A leucine in a surface loop, ringed by binder side chains, is the most distinctive residue of this site on ImpA/BimE, a type VI secretion system protein from the Pseudomonas syringae group. The binder is a 123-residue nanobody. Every structure and every effect on binding described here comes from computer models of the interface, and none has been measured.

Target sequence: MASKDKLSIRYLDLARHPVATGDYAGEDIRFSTAFEALERELGGAQAILGEVNVDWLRIREGCEHILSNQSKDLRVASWLAWALYECESVNGLSAGLGLIHYVCKEHWLLFHPKKLRTRSAAMQWLLLKLDNALGEDISITHQLPEFQQLLRQLDGLDEIFNLYL

Starting nanobody: DVQLVESGGGLVQAGGSLRLSCAASGFTFSDYAMYWGRQAPGKGREWVSGIDDDGSDIYYASSVKGRFTISRDNAKNTLYLQMNNLKPEDTALYYCATTVPIPDNPNVYEAYWGQGTQVTVSS

Predicted structure:
């Protein structure tokens, strides 16, 4: 079995599993210690004057912990999808987008944040990252099945969020 | 008890218009976002549009943008969907939905759905 199948199954299972019995999405964790630590590490990457070494494995693991145990949060899921691209290339990105697509489609009413503008901003952050990466990585077309899946997931997310791709 | 009751569906020819209403009760309507979803025969559920509590943030699925308009009247506890330029592919059961905290724990949200109103668009 190809490694992409294991990644896709893992992150679909993460998306399906509630954070607690009877509580799919948990609480809004915007001000939690875990969320703020990840935000601080990623915010350094946005600093215009500095070079930032982001530990994408640490980001991936922190995001997985939050989504599994604390909150189904779209900001955290967007960070995870990009961390998966950095760690596992197109296969990781596809798995992360599959998680986001599942949560948005199946649990739109429950996931965090609740404010529609904040949801759009989280997705715009990820889509900008993807637009820059896909413009540079034309050679990923040789992984056609995964690219087709990626395109379908991006099209599905654009449908939900009415965003340009 | 949260209750959502849709009305305004019916049979209409392609290119026509309908206005759906959703009467809400059992919660503070003005505090929560509201949504329209639909389910076509033999297809999965899809979200159509959403509007936050004060009407300042609005979402549309790309398939309906420019043709459908969501609105709310918080004084009447009513959600609306104006559907213009209807197409046969808009044929579906349309339902409104919301999520509100459960009474015993304000940190846990529960989803509520109406039973829906049928919209049928003939060619």
């Amino acid at each position: 079995m190809a490694s992409k199948d294991k990644l896709s199954i893992r992150y679909l299972d993460l998306a399906r599993h509630p954070v607690a019995t009877g509580d799919y999405a948990g609480e809004d964790i915007r001000f939690s210690t875990a969320f703020e630590a990840l935000e601080r590490e990623l915010g350094g990457a946005q600093a215009i004057l500095g070079e930032v070494n982001v530990d994408w494995l640490r980001i991936r693991e922190g995001c997985e912990h939050i989504l599994s145990n604390q909150s189904k949060d779209l900001r955290v899921a967007s960070w995870l999808a990009w961390a998966l691209y950095e760690c596992e290339s197109v296969n990781g990105l596809s798995a992360g987008l599959g998680l986001i697509h599942y949560v948005c489609k199946e649990h739109w009413l429950l996931f965090h944040p609740k404010k529609l503008r904040t949801r759009s901003a989280a997705m715009q952050w990820l889509l900008l990252k993807l637009d820059n990466a896909l413009g540079e990585d034309i050679s990923i077309t040789h992984q056609l099945p995964e690219f087709q899946q990626l395109l379908r997931q991006l099209d599905g997310l654009d449908e939900i969020f009415n965003l340009y791709l | 008890d949260v209750q959502l009751v849709e009305s305004g569906g019916g049979l209409v020819q392609a290119g026509g218009s309908l206005r759906l209403s959703c009467a809400a009760s059992g919660f503070t309507f003005s505090d929560y976002a509201m949504y329209w979803g639909r389910q076509a025969p033999g297809k999965g559920r899809e979200w159509v549009s959403g509007i936050d509590d004060d009407g300042s943030d609005i979402y549309y699925a790309s398939s309906v943008k420019g043709r459908f308009t969501i609105s709310r009247d918080n004084a009447k506890n009513t959600l609306y969907l104006q559907m213009n330029n209807l197409k046969p592919e808009d044929t579906a059961l349309y339902y409104c939905a919301t999520t509100v905290p459960i009474p015993d724990n304000p940190n846990v949200y529960e989803a509520y759905w109406g039973q829906g109103t049928q919209v049928t668009v003939s060619s």

Numbering runs sequentially along each chain and follows no antibody scheme. The leucine is target L109, and around it sit binder Y35, W47, A97, T99, A111 and W113. Aspartates in CDR2 pair with target K115 and R117. Each step is compared with the baseline, the best design up to that point.

What does T99A do in CDR3? Computed binding goes up sharply, and this variant becomes the baseline. Threonine and alanine both rest against target L109, but alanine is smaller and has no hydroxyl, which may let the nonpolar leucine settle in more comfortably. Elsewhere, a backbone hydrogen bond appears between binder R45 and target K105.

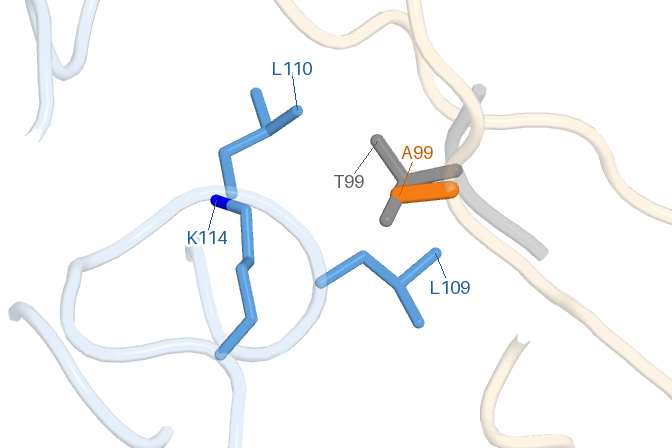
T99A is shown with the old side chain in gray, the new one in orange, and target L109, L110 and K114 in blue. In every panel, a dashed line is a polar contact in that particular model; the discussion ignores those that don't recur across predictions.

How does Y112R, at the end of CDR3, fare? Predicted binding is essentially unchanged, so the baseline stays. The tyrosine only grazes target L109, and the arginine finds no lasting partner, which suggests that this side chain contributes little to the interface.

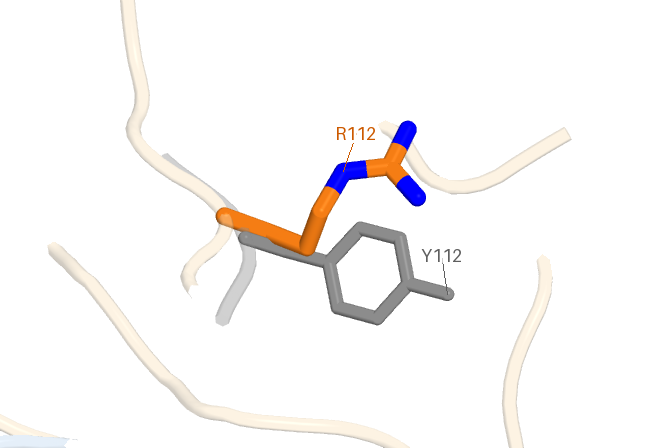
Y112R is shown with no target residue near enough to draw.

What comes of A111I, one position earlier? The variant is a far poorer predicted binder and is set aside. A111 lies against target L109, whereas with isoleucine the nanobody cannot be placed reliably on the target. A likely reading is that the space fits a methyl group but not a branched chain, however hydrophobic.

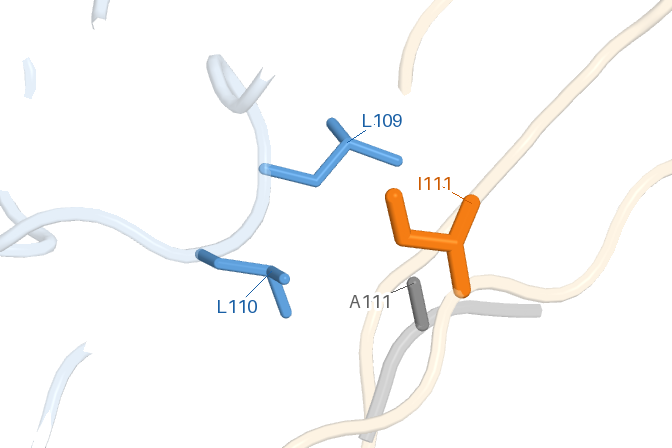
A111I appears beside target L109 and L110.

What happens with Y59W+I102R, in CDR2 and CDR3? The pair is expected to enhance affinity, and both substitutions join the baseline. Y59 contacts target W108, I160 and F161 and hydrogen-bonds to the backbone of E159 and I160. Of these partners, W59 keeps only I160, through both packing and a hydrogen bond. R102 brushes target G22, where isoleucine had no consistent contact. These contacts do not explain the gain, and neither substitution can be credited alone.

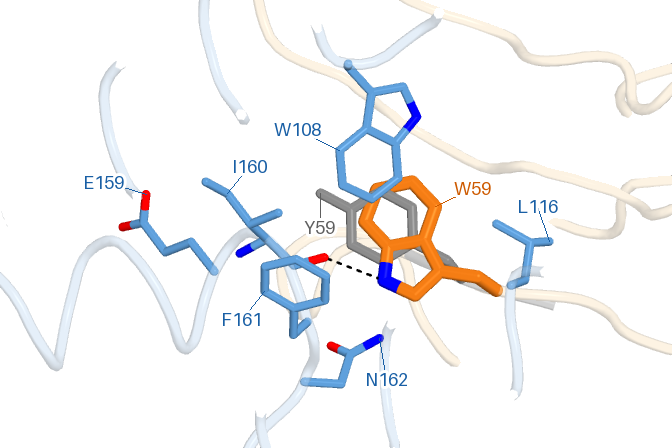
Y59W is drawn with target W108, L116 and E159 through N162.

How does the design respond to A97Y, at the base of CDR3? Computed binding drops steeply, and A97 is retained. The alanine sits against target L109, while the tyrosine variant yields no dependable model of the complex. The aromatic ring probably needs room that the leucine occupies.

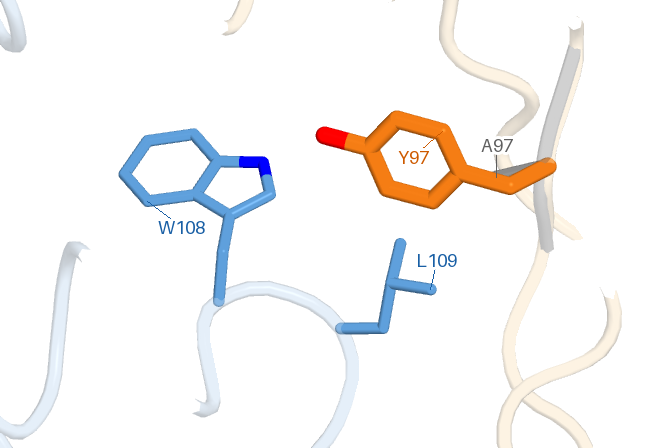
A97Y is laid onto the baseline's pose, next to target W108 and L109.

What is the effect of W59Y+N107G? Predicted binding holds level, and the baseline keeps W59 and N107. The restored tyrosine regains target F161 and the hydrogen bond to the backbone of E159, and binder D52 bonds to the backbone of target L116. In CDR3, glycine skims target G26 and E27, much as asparagine skimmed E27. Either both aromatics serve at position 59, or the two substitutions offset each other.

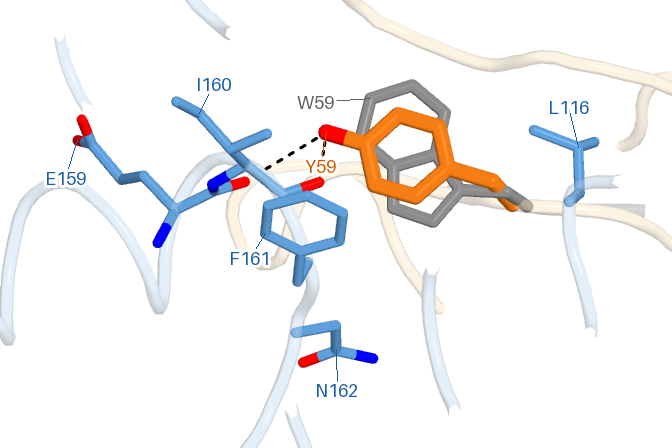
W59Y is shown among target L116 and E159 through N162.

Where does T98R, in CDR3, lead? It is expected to reduce affinity greatly and is not kept. T98 has only a glancing contact with target L109, yet the arginine variant has no trustworthy bound arrangement. Binder A97 and A99 on either side both press on that leucine, so a long, charged side chain between them may disturb the stretch that positions them.

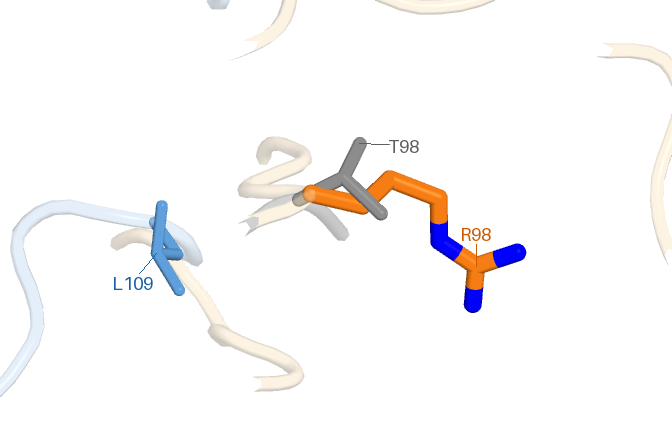
T98R is overlaid on the baseline's pose, with target L109.

What does D53E change in CDR2? Computed binding stays about where it was, and D53 remains. The aspartate forms a salt bridge with target K115, which the longer glutamate only brushes. Meanwhile binder K65 gains a salt bridge to target E159, binder W59 shifts from target I160 to G156, and the binder's R45 hydrogen bond disappears. The bridge to K115 may be dispensable, or the new contacts may compensate.

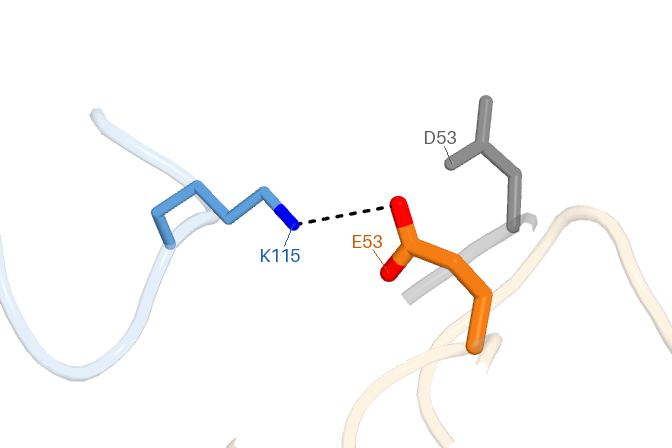
D53E is pictured with target K115.

And S56Q, in the same loop? It makes no appreciable difference to predicted binding, so the baseline stands. Serine and glutamine each make only light contact with target R117, as might be expected of polar residues at the rim of an interface. The bond from binder R45 to target K105 is lost at no evident cost.

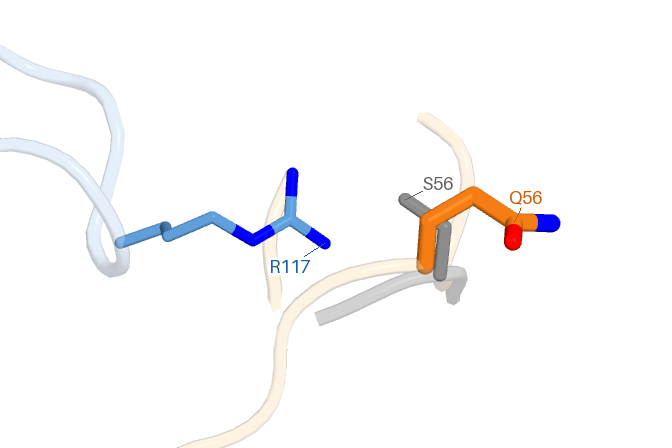
S56Q appears next to target R117.

How does G50M+Y109F compare with the baseline? It is an equally good predicted binder, more or less, and is not carried forward. In CDR2, methionine lies against target L116, which glycine hardly reached, but binder Y35 loses its own contact with that leucine, so one nonpolar contact may simply replace another. The R45 bond is again absent. In CDR3, phenylalanine leans on target K114 as tyrosine did, suggesting that the ring is enough for this contact.

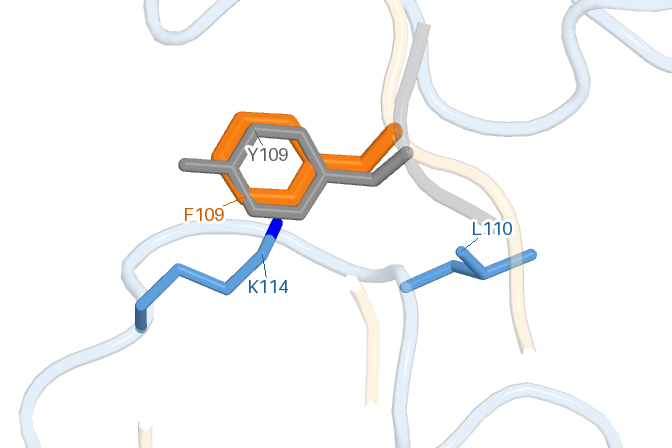
Binder substitution Y109F is drawn with target L110 and K114.

What follows from A97I? Computed binding goes down by a wide margin, and alanine stays. Isoleucine still contacts target L109, and binder Y35 gains a hydrogen bond to target W108. However, Y35 leaves target L116, binder W59 stops packing against target I160, and the R45 bond is lost. Extra bulk against L109 seems to shift the nanobody enough to loosen other parts of the interface.

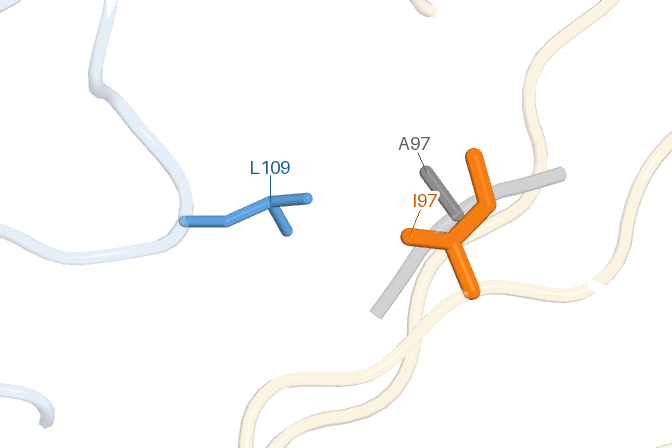
A97I is shown against target L109.

What does D52N, which swaps a CDR2 acid for its amide, do? It gives a poorer predicted binder, so D52 is kept. The aspartate lightly touches target K115 and L116, while asparagine reaches only L116, and neighbouring binder D53 loses its salt bridge to K115. Negative charge at position 52 may help hold the lysine near this loop.

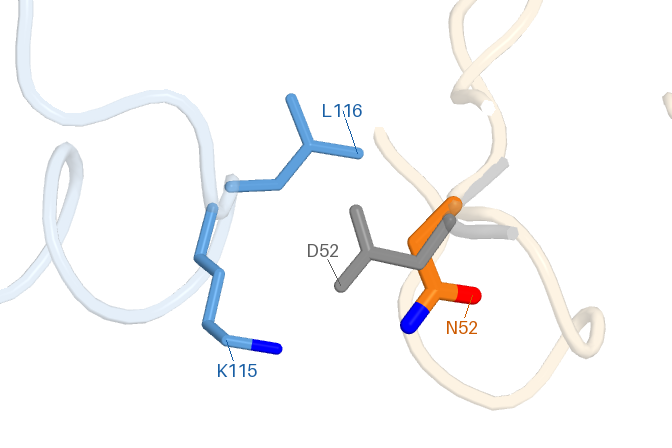
D52N is pictured beside target K115 and L116.

How does A97M turn out? It is expected to reduce affinity, and the baseline is unchanged. Methionine keeps the contact with target L109, but binder W113 is parted from that leucine and the R45 bond goes. The penalty is smaller than for tyrosine or isoleucine, perhaps because a flexible, unbranched chain adapts better to a tight space.

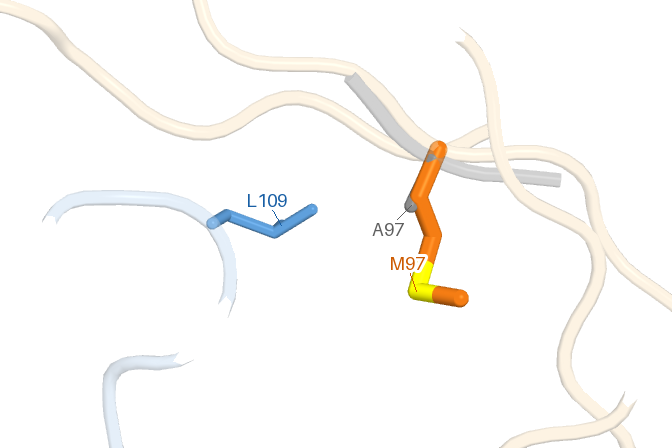
A97M appears with target L109.

What about N107R in CDR3? Computed binding is much the same, and N107 stays. Asparagine only skims target E27, whereas arginine lies along it and forms a salt bridge. Binder S62 also gains a hydrogen bond to target E159. Exposed polar pairs often do little more than repay the cost of displacing water, which could be the case in this step.

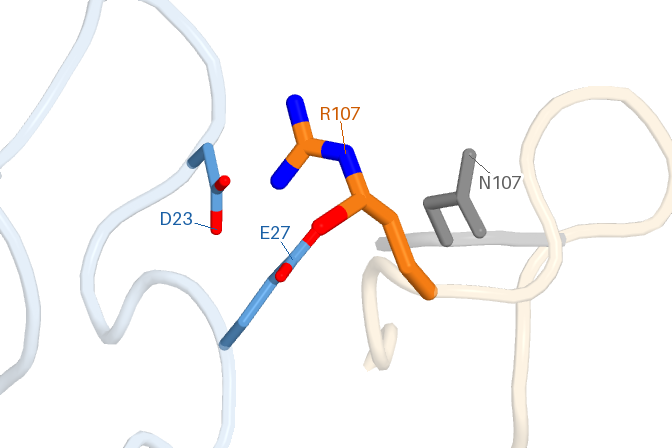
N107R is drawn near target D23 and E27.

What results from D52S+S56T in CDR2? Computed binding goes down, and neither substitution is adopted. Threonine grazes target R117 just as serine did. S52 keeps a faint contact with target L116 but none with K115, and binder D53 loses its bridge to that lysine, although binder R45 gains one to target E106. The resemblance to D52N points toward the missing charge, but this step does not separate the two substitutions.

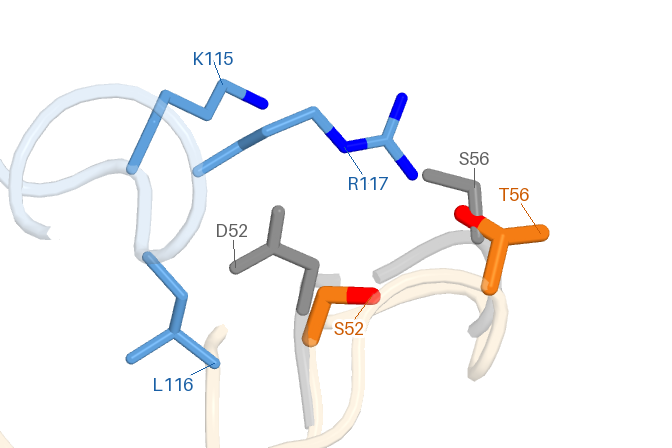
D52S+S56T is shown with target K115, L116 and R117.

How does Y112A affect the design? Predicted affinity hardly moves, and the baseline keeps its tyrosine. Alanine gives up the marginal contact with target L109, as arginine did. Binder A111 also comes off L109, and the bridge from binder D53 to target K115 is lost. Losing that bridge is therefore unlikely to be the whole explanation for the results at position 52.

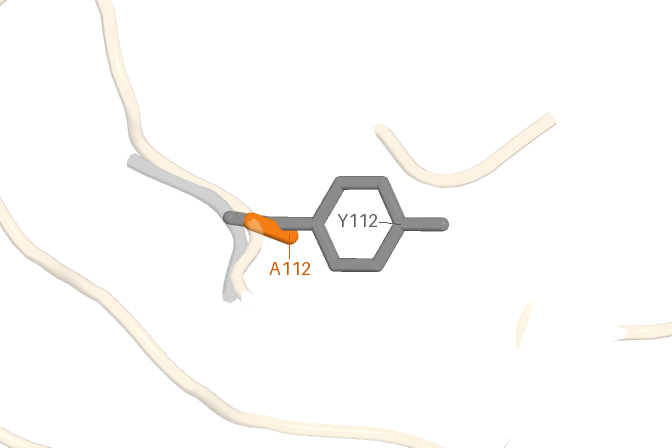
Y112A is shown with no target residue within drawing range.

What does A33V do in CDR1? It makes a better predicted binder and becomes the baseline. Alanine has no stable contact with the target, while valine reaches target L116. Binder Y35 gains a hydrogen bond to target R119 and binder D52 gains one to the backbone of L116, though the R45 bond is lost. The added methyl groups plausibly fill a gap beside the leucine and steady the surrounding contacts.

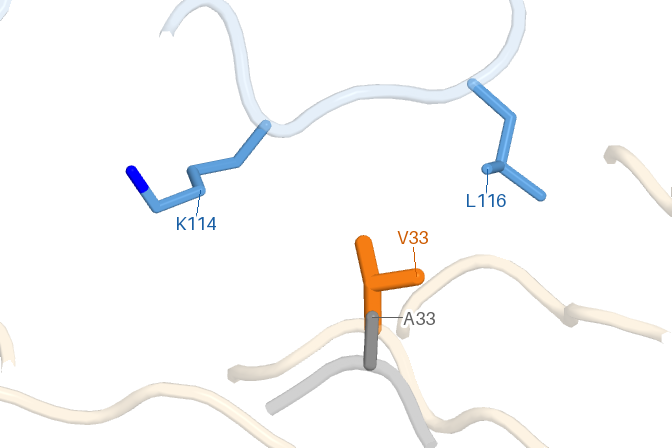
A33V is pictured with target K114 and L116.

The best design overall carries A33V+Y59W+T99A+I102R. It is a far better predicted binder than the starting nanobody, and its interface is modelled with confidence.

Final sequence: DVQLVESGGGLVQAGGSLRLSCAASGFTFSDYVMYWGRQAPGKGREWVSGIDDDGSDIWYASSVKGRFTISRDNAKNTLYLQMNNLKPEDTALYYCATAVPRPDNPNVYEAYWGQGTQVTVSS

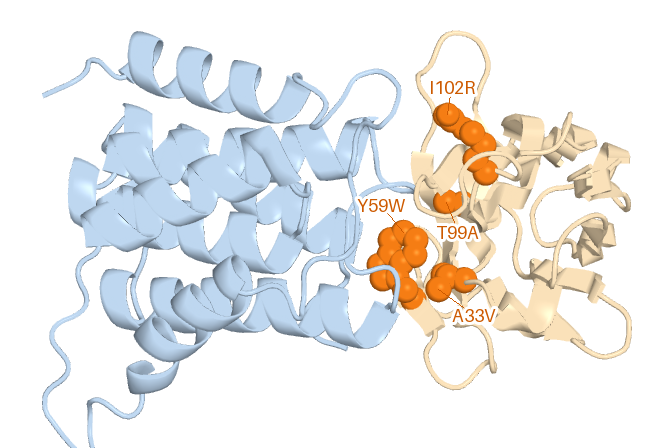
The whole final complex is shown with the target in pale blue, the binder in pale orange, and the side chains that differ from the start as orange spheres.

Above all, the predictions favor a close, nonpolar fit around target L109. Binder Y35, W47 and W113 supply aromatic walls, with the first two also covering target W108, and alanines at 97, 99 and 111 appear to leave the leucine room. Target L116 seems to have more space beside it, and there valine is preferred to alanine at binder position 33.

Around this core, the predictions favor an acidic CDR2 facing target K115 and R117, with aspartate kept at 52 and salt bridges from D53 and D57, although glutamate is tolerated at 53 and position 57 is never varied. Aromatic residues suit binder position 59, against target I160 and F161, and binder position 109, against target K114. Binder positions 56, 107 and 112 accept the substitutions tried without offering a gain, even when a salt bridge is added. The changes to avoid for predicted affinity are larger side chains at 97 or 111, threonine at 99, arginine at 98 and removal of the negative charge at 52.